User: How can a binder grip a site where a small hydrophobic patch lies among charged side chains and exposed loop backbone? The target is an Aeromonas lambda phage tail tube protein N-terminal domain-containing protein.

Target: MTIEGTKPVKGAGTQLYMAAEVGEAKPNPATEGTVIRLADIKELTPPEMTAEEVEESYLDSDNPEWKEKEAGQIDPGQLSLTLAWKPADTTQRLLCNQLGQERRWFFIKYPNGAWDGFYGFVSSVGKSVQAKETITRSVKISLSGRQSPAESDWNPNA

Starting minibinder: SRREELIRRRVAAFEELERSGRADEEIALHAVLDLFEIFGDPALALREIRRLRRRYPSELMRSIENFLESAVRRSQ

Computed backbone of the complex, before any changes:
């Protein structure tokens, strides 16, 4: 792998893709025709994955003034984006039409060549209209199960 | 049927743009997506994009063709 994984990278040039096919089978986003590039992204917020905290309380705890906690399930979170609204853009139209549809893979390609993969569904579409601002579409993608972060392809022994 | 007549009119409208040289890739994709989304006919949308990709070849046309193939498989 020729990715510059050891250096900081600026966010300009980050790209978002939607898999052409639904389902758990993860496509290779570098293969022609497997993904649809979503144009005119103004803002992209990758998901924040969070483990649930499960409180444990025991009558015979050694330190009863302190809460004991264990990790629960990992919530993969959601992916959020805003687009400059273009009603004639077919990829924006297609993305918004996926609201509430079956889960599929989405990919973020970062400027250093790294790929994050996210499995989920479009759970929210919106529009923001303010007198002096470009009209934007807001889209949220709720994620499900194990995700495919860029770090999973990193090999420290290479 | 009424639905079939509306579909024929939509297709005919696009074909007129093609004959007059006023169609491009984006107009073609909108016609295809109308068949898929508005008329709910993924099989017809797939047939149309397969015809159109020869005239408007692009990675986007290929990707949307693959999207429609998946949609047809799901509808059985």
């Amino acid at each position: 792998m020729t990715i510059e994984g050891t250096k900081p990278v600026k966010g300009a040039g980050t790209q978002l893709y939607m898999a052409a096919e639904v389902g758990e089978a993860k496509p290779n986003p570098a293969t022609e025709g497997t993904v649809i590039r979503l144009a005119d992204i103004k803002e992209l917020t990758p998901p924040e994955m969070t483990a649930e905290e499960v409180e444990e309380s025991y009558l015979d705890s050694d330190n009863p003034e302190w809460k004991e906690k264990e990790a629960g399930q990992i919530d993969p979170g959601q992916l959020s984006l805003t687009l400059a609204w273009k009603p004639a853009d077919t990829t924006q139209r297609l993305l918004c039409n996926q609201l509430g549809q079956e889960r599929r893979w989405f990919f973020i390609k970062y400027p250093n060549g790294a790929w994050d993969g996210f499995y989920g569904f479009v759970s929210s579409v919106g529009k923001s209209v303010q007198a002096k601002e470009t009209i934007t579409r807001s889209v949220k993608i709720s994620l499900s199960g194990r995700q495919s972060p860029a770090e999973s392809d990193w090999n420290p022994n290479a | 049927s009424r639905r079939e007549e509306l579909i024929r009119r939509r297709v005919a409208a696009f074909e007129e743009l093609e004959r007059s040289g006023r169609a491009d890739e984006e107009i073609a994709l909108h016609a295809v997506l109308d068949l898929f989304e508005i008329f709910g006919d993924p099989a017809l949308a797939l047939r149309e994009i397969r015809r159109l990709r020869r005239r408007y070849p692009s990675e986007l046309m290929r990707s949307i063709e693959n999207f429609l193939e998946s949609a047809v498989r799901r509808s059985q």

Model: It must cover the patch while replacing the hydrogen bonds that polar groups make with water. Here, binder helix 2 lies against target Thr90 and Arg93, while helix 4 spans target Ile36, Leu94 and nearby loops. Every structure and effect described comes from computational prediction, not measurement.

User: What does p.Glu26Arg/p.Glu37Lys/p.Glu59Ile do to the binder?

Model: It is predicted to impair binding severely. No reliable pose emerges. Binder Glu37 originally pairs with target Arg93, so lysine may bring repulsion, though the other swaps could contribute.

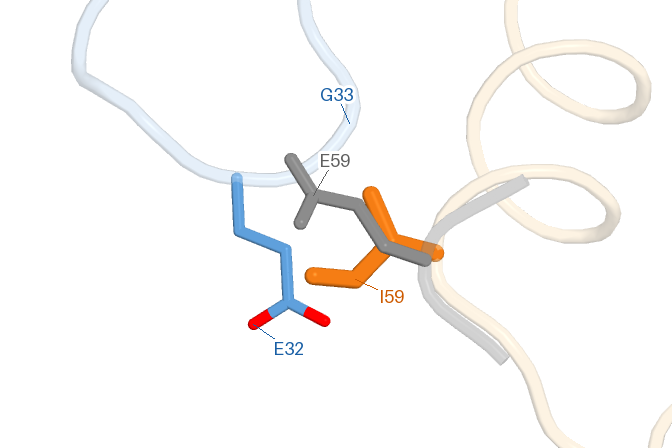
The p.Glu59Ile swap, overlaid on the parent pose near target Glu32 and Gly33, with the old side chain gray, the new orange and the target blue. These views use one predicted model apiece and draw its polar contacts as dashes; the discussion ignores those that don't recur across predictions.

User: And p.Glu26His/p.Phe67Gln?

Model: Predicted affinity falls sharply. Binder Phe67 normally nestles among target Ala20, Ile36, Leu94, Gln98 and Arg104. Polar glutamine probably fills that pocket poorly, but this double mutant cannot be placed confidently.

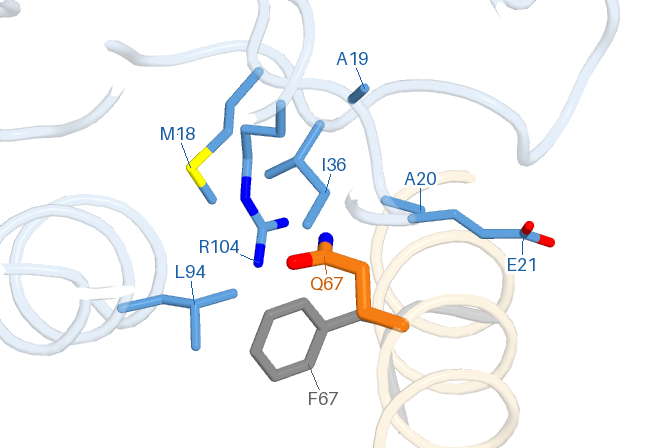
The p.Phe67Gln swap, overlaid on the parent pose near target Ala20, Ile36 and Leu94.

User: What about p.Ser63Met?

Model: This is computed to be unfavorable. Serine touches target Gly33 and hydrogen-bonds to the Val35 backbone, whereas methionine rests on Ile36. Binder Glu59 also leaves target Glu32, suggesting that bulk displaces the helix.

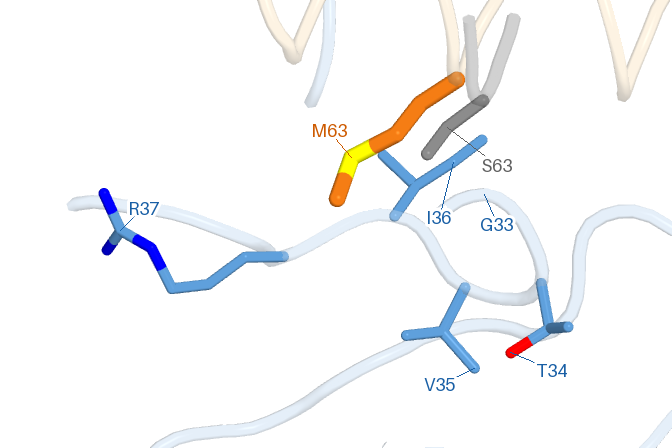
The p.Ser63Met swap beside target Gly33, Val35 and Ile36.

User: How does p.Asp34Asn/p.Ser63Val fare?

Model: It comes out far behind in the prediction. Its pose is uncertain, but the swaps remove a charge paired with target Arg93 and the hydroxyl bonded to Val35. Either loss could matter.

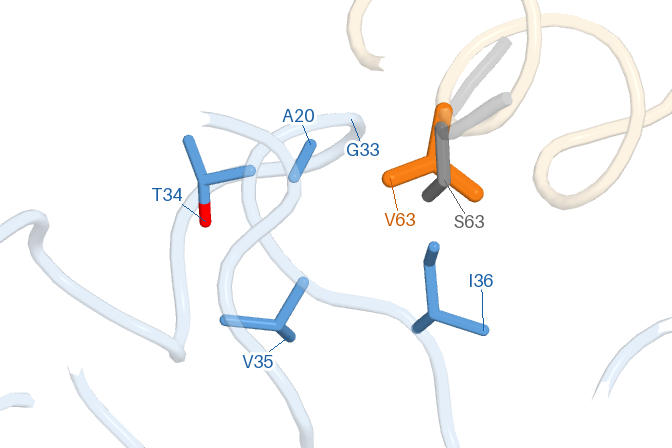
The p.Ser63Val swap near target Gly33 and Val35.

User: And p.Glu26Lys/p.Asp34Gln/p.Glu59Asn?

Model: The modelled interface deteriorates. Binder Asn59 gains a hydrogen bond to the target Gly33 backbone, but neither Lys26 nor Gln34 finds a lasting partner. Losing binder Asp34's salt bridge and His30's bond to target Ala88 may outweigh that gain.

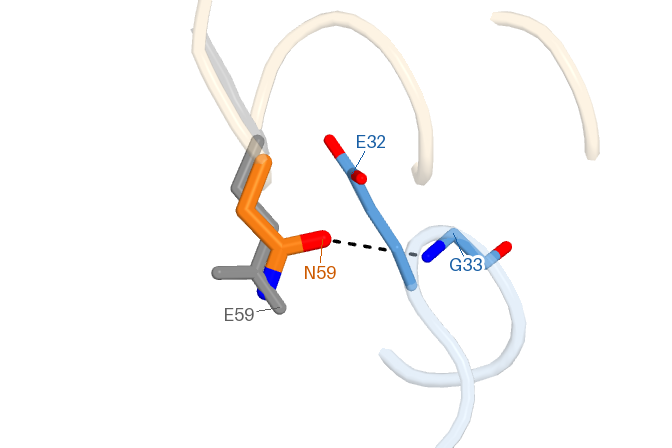
The p.Glu59Asn swap beside target Glu32 and Gly33.

User: What happens with p.Ile64Asp/p.Phe67Leu?

Model: The pair is computed to be strongly unfavorable, with no dependable pose. Binder Ile64 grazes target Ile36 and Leu94, so aspartate would put charge beside hydrophobic groups, while leucine may underfill the phenylalanine's pocket.

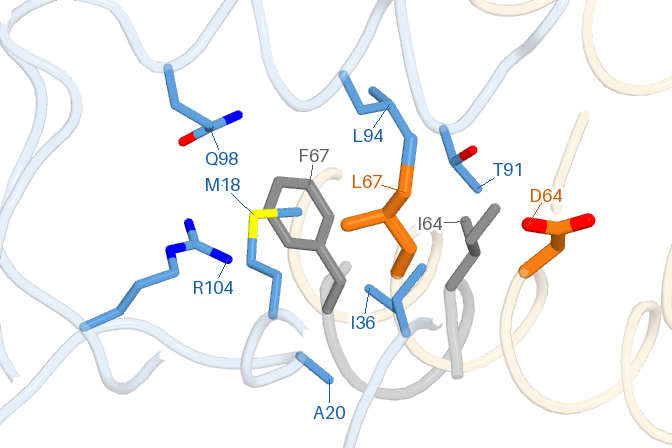
The p.Ile64Asp/p.Phe67Leu swaps near target Ile36 and Leu94.

User: What about p.His30Gln?

Model: Predicted affinity rises, and this mutant becomes the parent sequence. Histidine hydrogen-bonds to target Arg93 and the Ala88 backbone, while glutamine only brushes them. The contacts do not explain the gain.

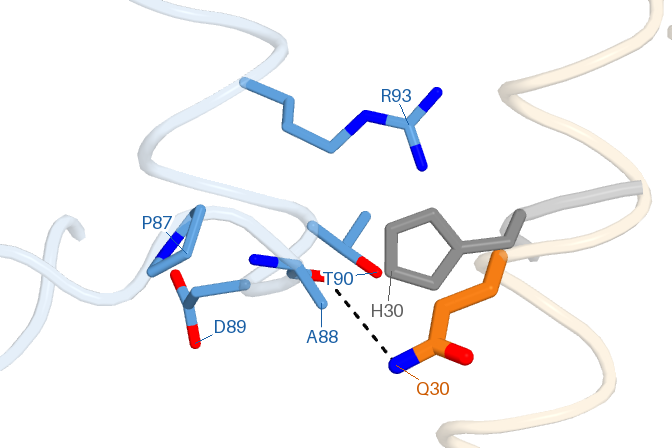
The p.His30Gln swap beside target Ala88, Thr90 and Arg93.

User: From there, p.Gln30Asn/p.Ser63Asp/p.Ile64Leu?

Model: That comes out behind in the prediction. Binder Asn30 bonds to target Ala88 and Arg93, and Leu64 keeps contact with target Leu94. However, binder Asp63 trades serine's backbone bond for contact with hydrophobic target Ile36, plausibly a costly place for charge.

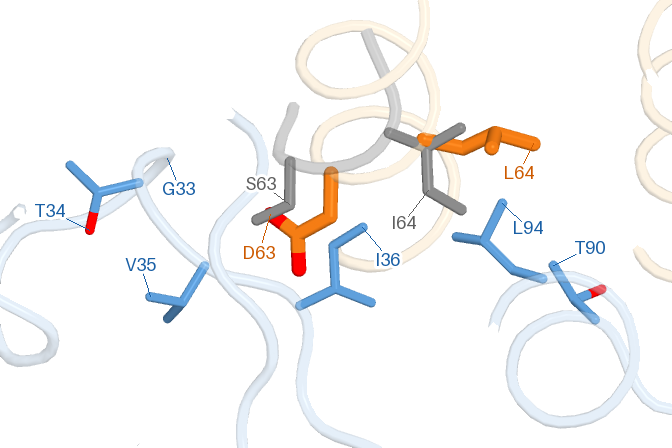
The p.Ser63Asp/p.Ile64Leu swaps near target Ile36 and Leu94.

User: And p.Leu60Asn/p.Ser63Ala?

Model: The modelled interface improves, and both swaps join the parent sequence. Where leucine scarcely reaches the target, asparagine lies against its Ile36 and Arg37 and hydrogen-bonds to the Arg37 backbone. Alanine gives up serine's bond but fits against target Gly33 and Ile36. Either swap could be responsible.

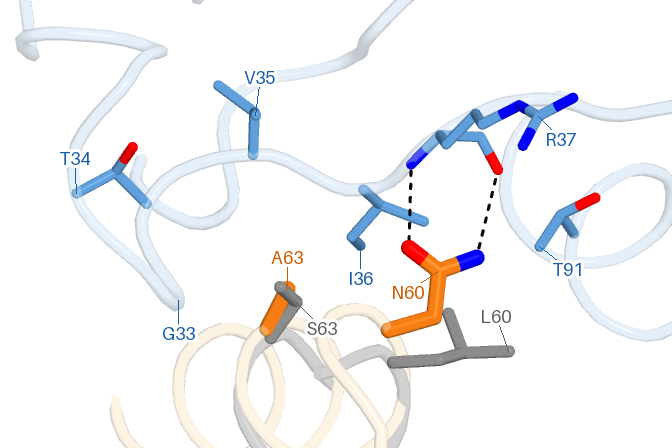
The p.Leu60Asn/p.Ser63Ala swaps beside target Gly33, Ile36 and Arg37.

User: What does p.Glu26Phe/p.Arg74Leu do?

Model: Predicted affinity falls steeply. Phenylalanine touches target Ala88 but forfeits glutamate's hydrogen bonds to Thr90. Leucine retains contact with target Val22 but loses arginine's salt bridge to Glu102. Nonpolar contact seems a poor substitute here.

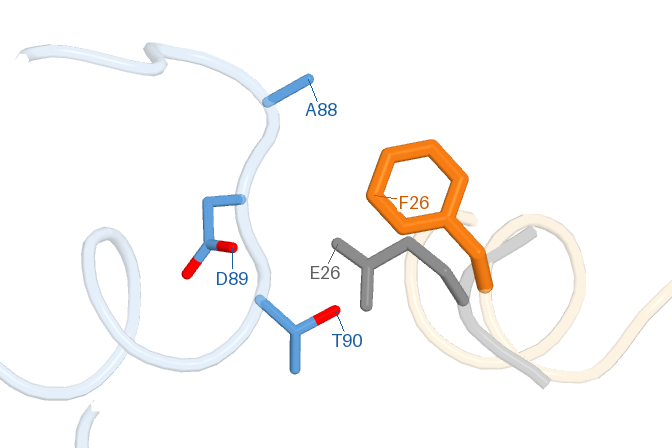
The p.Glu26Phe swap near target Ala88, Asp89 and Thr90.

User: How about p.Glu26Asp/p.Leu33Ile?

Model: Predicted binding is essentially unchanged, so the parent sequence stays. Isoleucine keeps leucine's contacts with target Thr90, Arg93 and Leu94. The shorter aspartate loses the Thr90 bonds, perhaps offset by binder Phe36 reaching target Leu94 and Asn97.

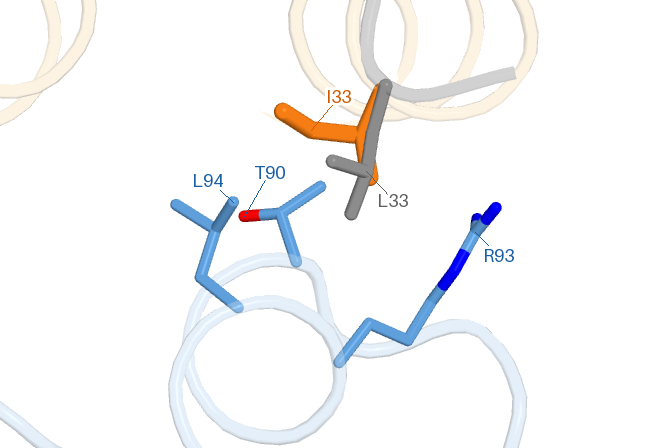
The p.Leu33Ile swap beside target Thr90, Arg93 and Leu94.

User: And p.Glu59Asn/p.Ala63Tyr/p.Ile64Leu?

Model: This mutant is predicted to impair binding greatly and has no trustworthy pose. Tyrosine probably overfills the alanine's space against target Gly33 and Ile36, although its effect is not isolated.

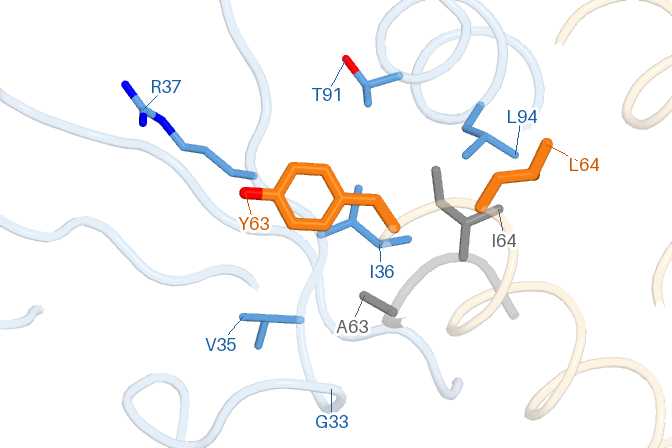
The p.Ala63Tyr/p.Ile64Leu swaps near target Gly33, Ile36 and Leu94.

User: What about p.Phe67Tyr?

Model: It comes out level in the prediction and is not kept. The ring occupies the same pocket, and a new hydrogen bond to target Gln98 may merely repay the cost of stripping water from the hydroxyl.

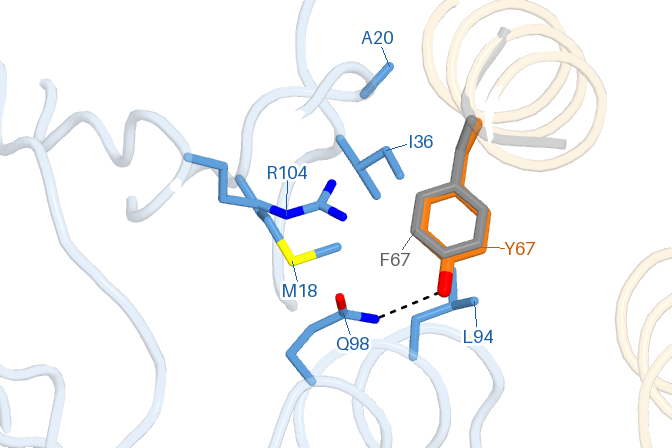
The p.Phe67Tyr swap among target Met18, Ile36, Leu94 and Gln98.

User: How does p.Glu26Asn/p.Arg62Leu/p.Ser70Asp fare?

Model: It is predicted to improve binding and becomes the parent sequence. Asparagine keeps the bonds to target Thr90, adds one to the Ala88 backbone and removes a negative charge near Asp89. Leucine touches target Glu32 as well as Gly33. Aspartate exchanges serine's bond to target Glu21 for one to the Val22 backbone, despite Glu21's like charge. The credit cannot be divided.

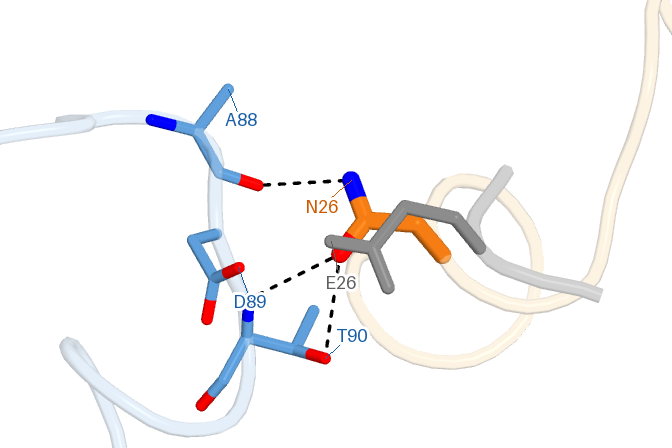
The p.Glu26Asn swap beside target Ala88, Asp89 and Thr90.

User: And p.Glu59Asn/p.Asn66Thr/p.Asp70Trp?

Model: The modelled interface deteriorates markedly. Binder Asn59 gains bonds to the target backbone, but threonine and tryptophan lose those to target Gly33 and Val22. Binder Asn26 also loses its bonds, suggesting a shift that reaches the other helix.

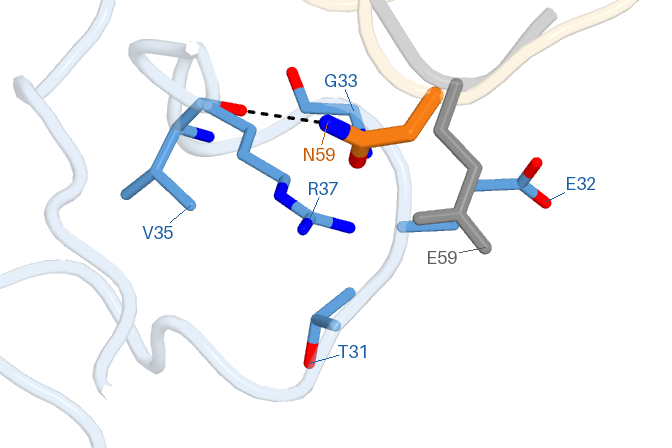
The p.Glu59Asn swap near target Glu32, Gly33 and Val35.

User: What happens with p.Asp34Asn/p.Ala63Pro?

Model: The pair is computed to be highly unfavorable. Aspartate's salt bridge to target Arg93 becomes a hydrogen bond, and proline, though still touching target Gly33 and Ile36, may distort its helix. Binder Glu59 gains a salt bridge to target Arg37, but binder Asn26 loses its bonds.

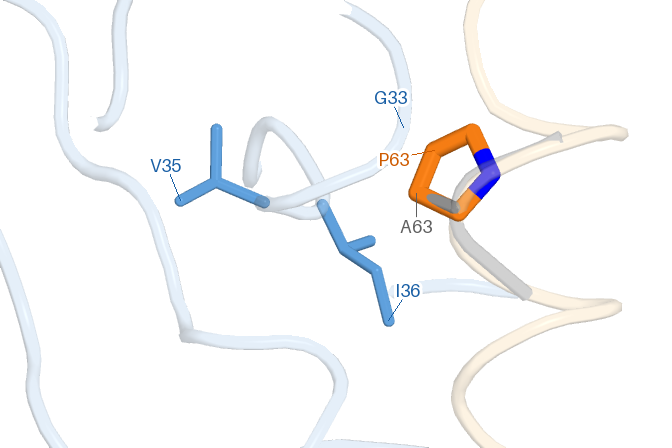
The p.Ala63Pro swap beside target Gly33, Val35 and Ile36.

User: How about p.Glu37Asp?

Model: Predicted affinity holds about steady, and the parent sequence stays. Both acids pair with target Arg93 and hydrogen-bond to Asn97, so charge seems to matter more than length.

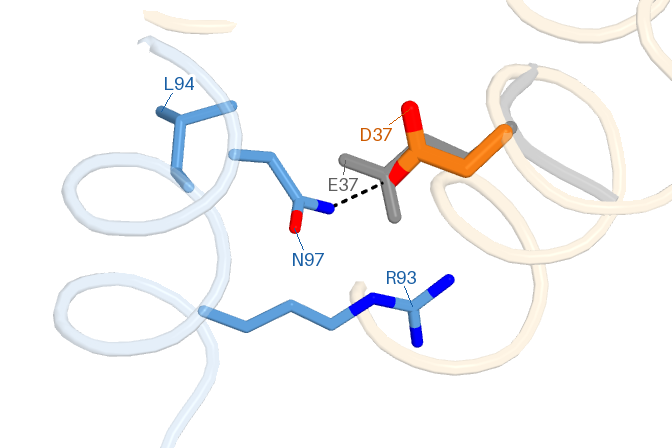
The p.Glu37Asp swap near target Arg93 and Asn97.

User: And p.Ala63Arg?

Model: It comes out far behind in the prediction, with no credible pose. The space alanine occupies against target Gly33 and Ile36 probably cannot hold a long, charged side chain.

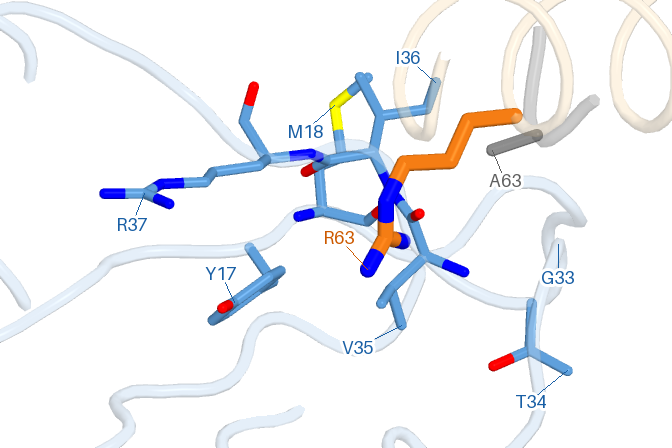
The p.Ala63Arg swap, overlaid on the parent pose near target Gly33 and Ile36.

User: Which design leads overall, and what does this target want?

Model: The mutant carrying p.Glu26Asn/p.His30Gln/p.Leu60Asn/p.Arg62Leu/p.Ser63Ala/p.Ser70Asp leads, far ahead of the start in the prediction and with a confidently modelled interface.

Final sequence: SRREELIRRRVAAFEELERSGRADENIALQAVLDLFEIFGDPALALREIRRLRRRYPSENMLAIENFLEDAVRRSQ

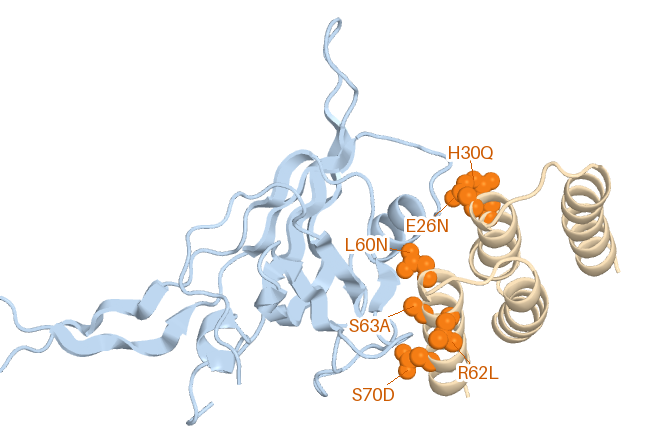
The final complex, with the target pale blue, the binder pale orange and changed side chains as orange spheres.

On binder helix 4, the predictions favor an aromatic ring at 67, phenylalanine or tyrosine, over target Ile36 and Leu94, and a small residue such as alanine at 63. On helix 2, they favor acids at 34 and 37 around target Arg93, with an aliphatic side chain at 33.

Around that core, the favored design hydrogen-bonds to the target backbone through binder Asn26, Gln30, Asn60, Asn66 and Asp70, and pairs Arg74 with target Glu102, though most of this evidence comes from combined swaps. The predictions argue against bulk or charge at binder position 63 and, less directly, against proline there, losing the ring at 67, or neutralizing or reversing the acids facing target Arg93.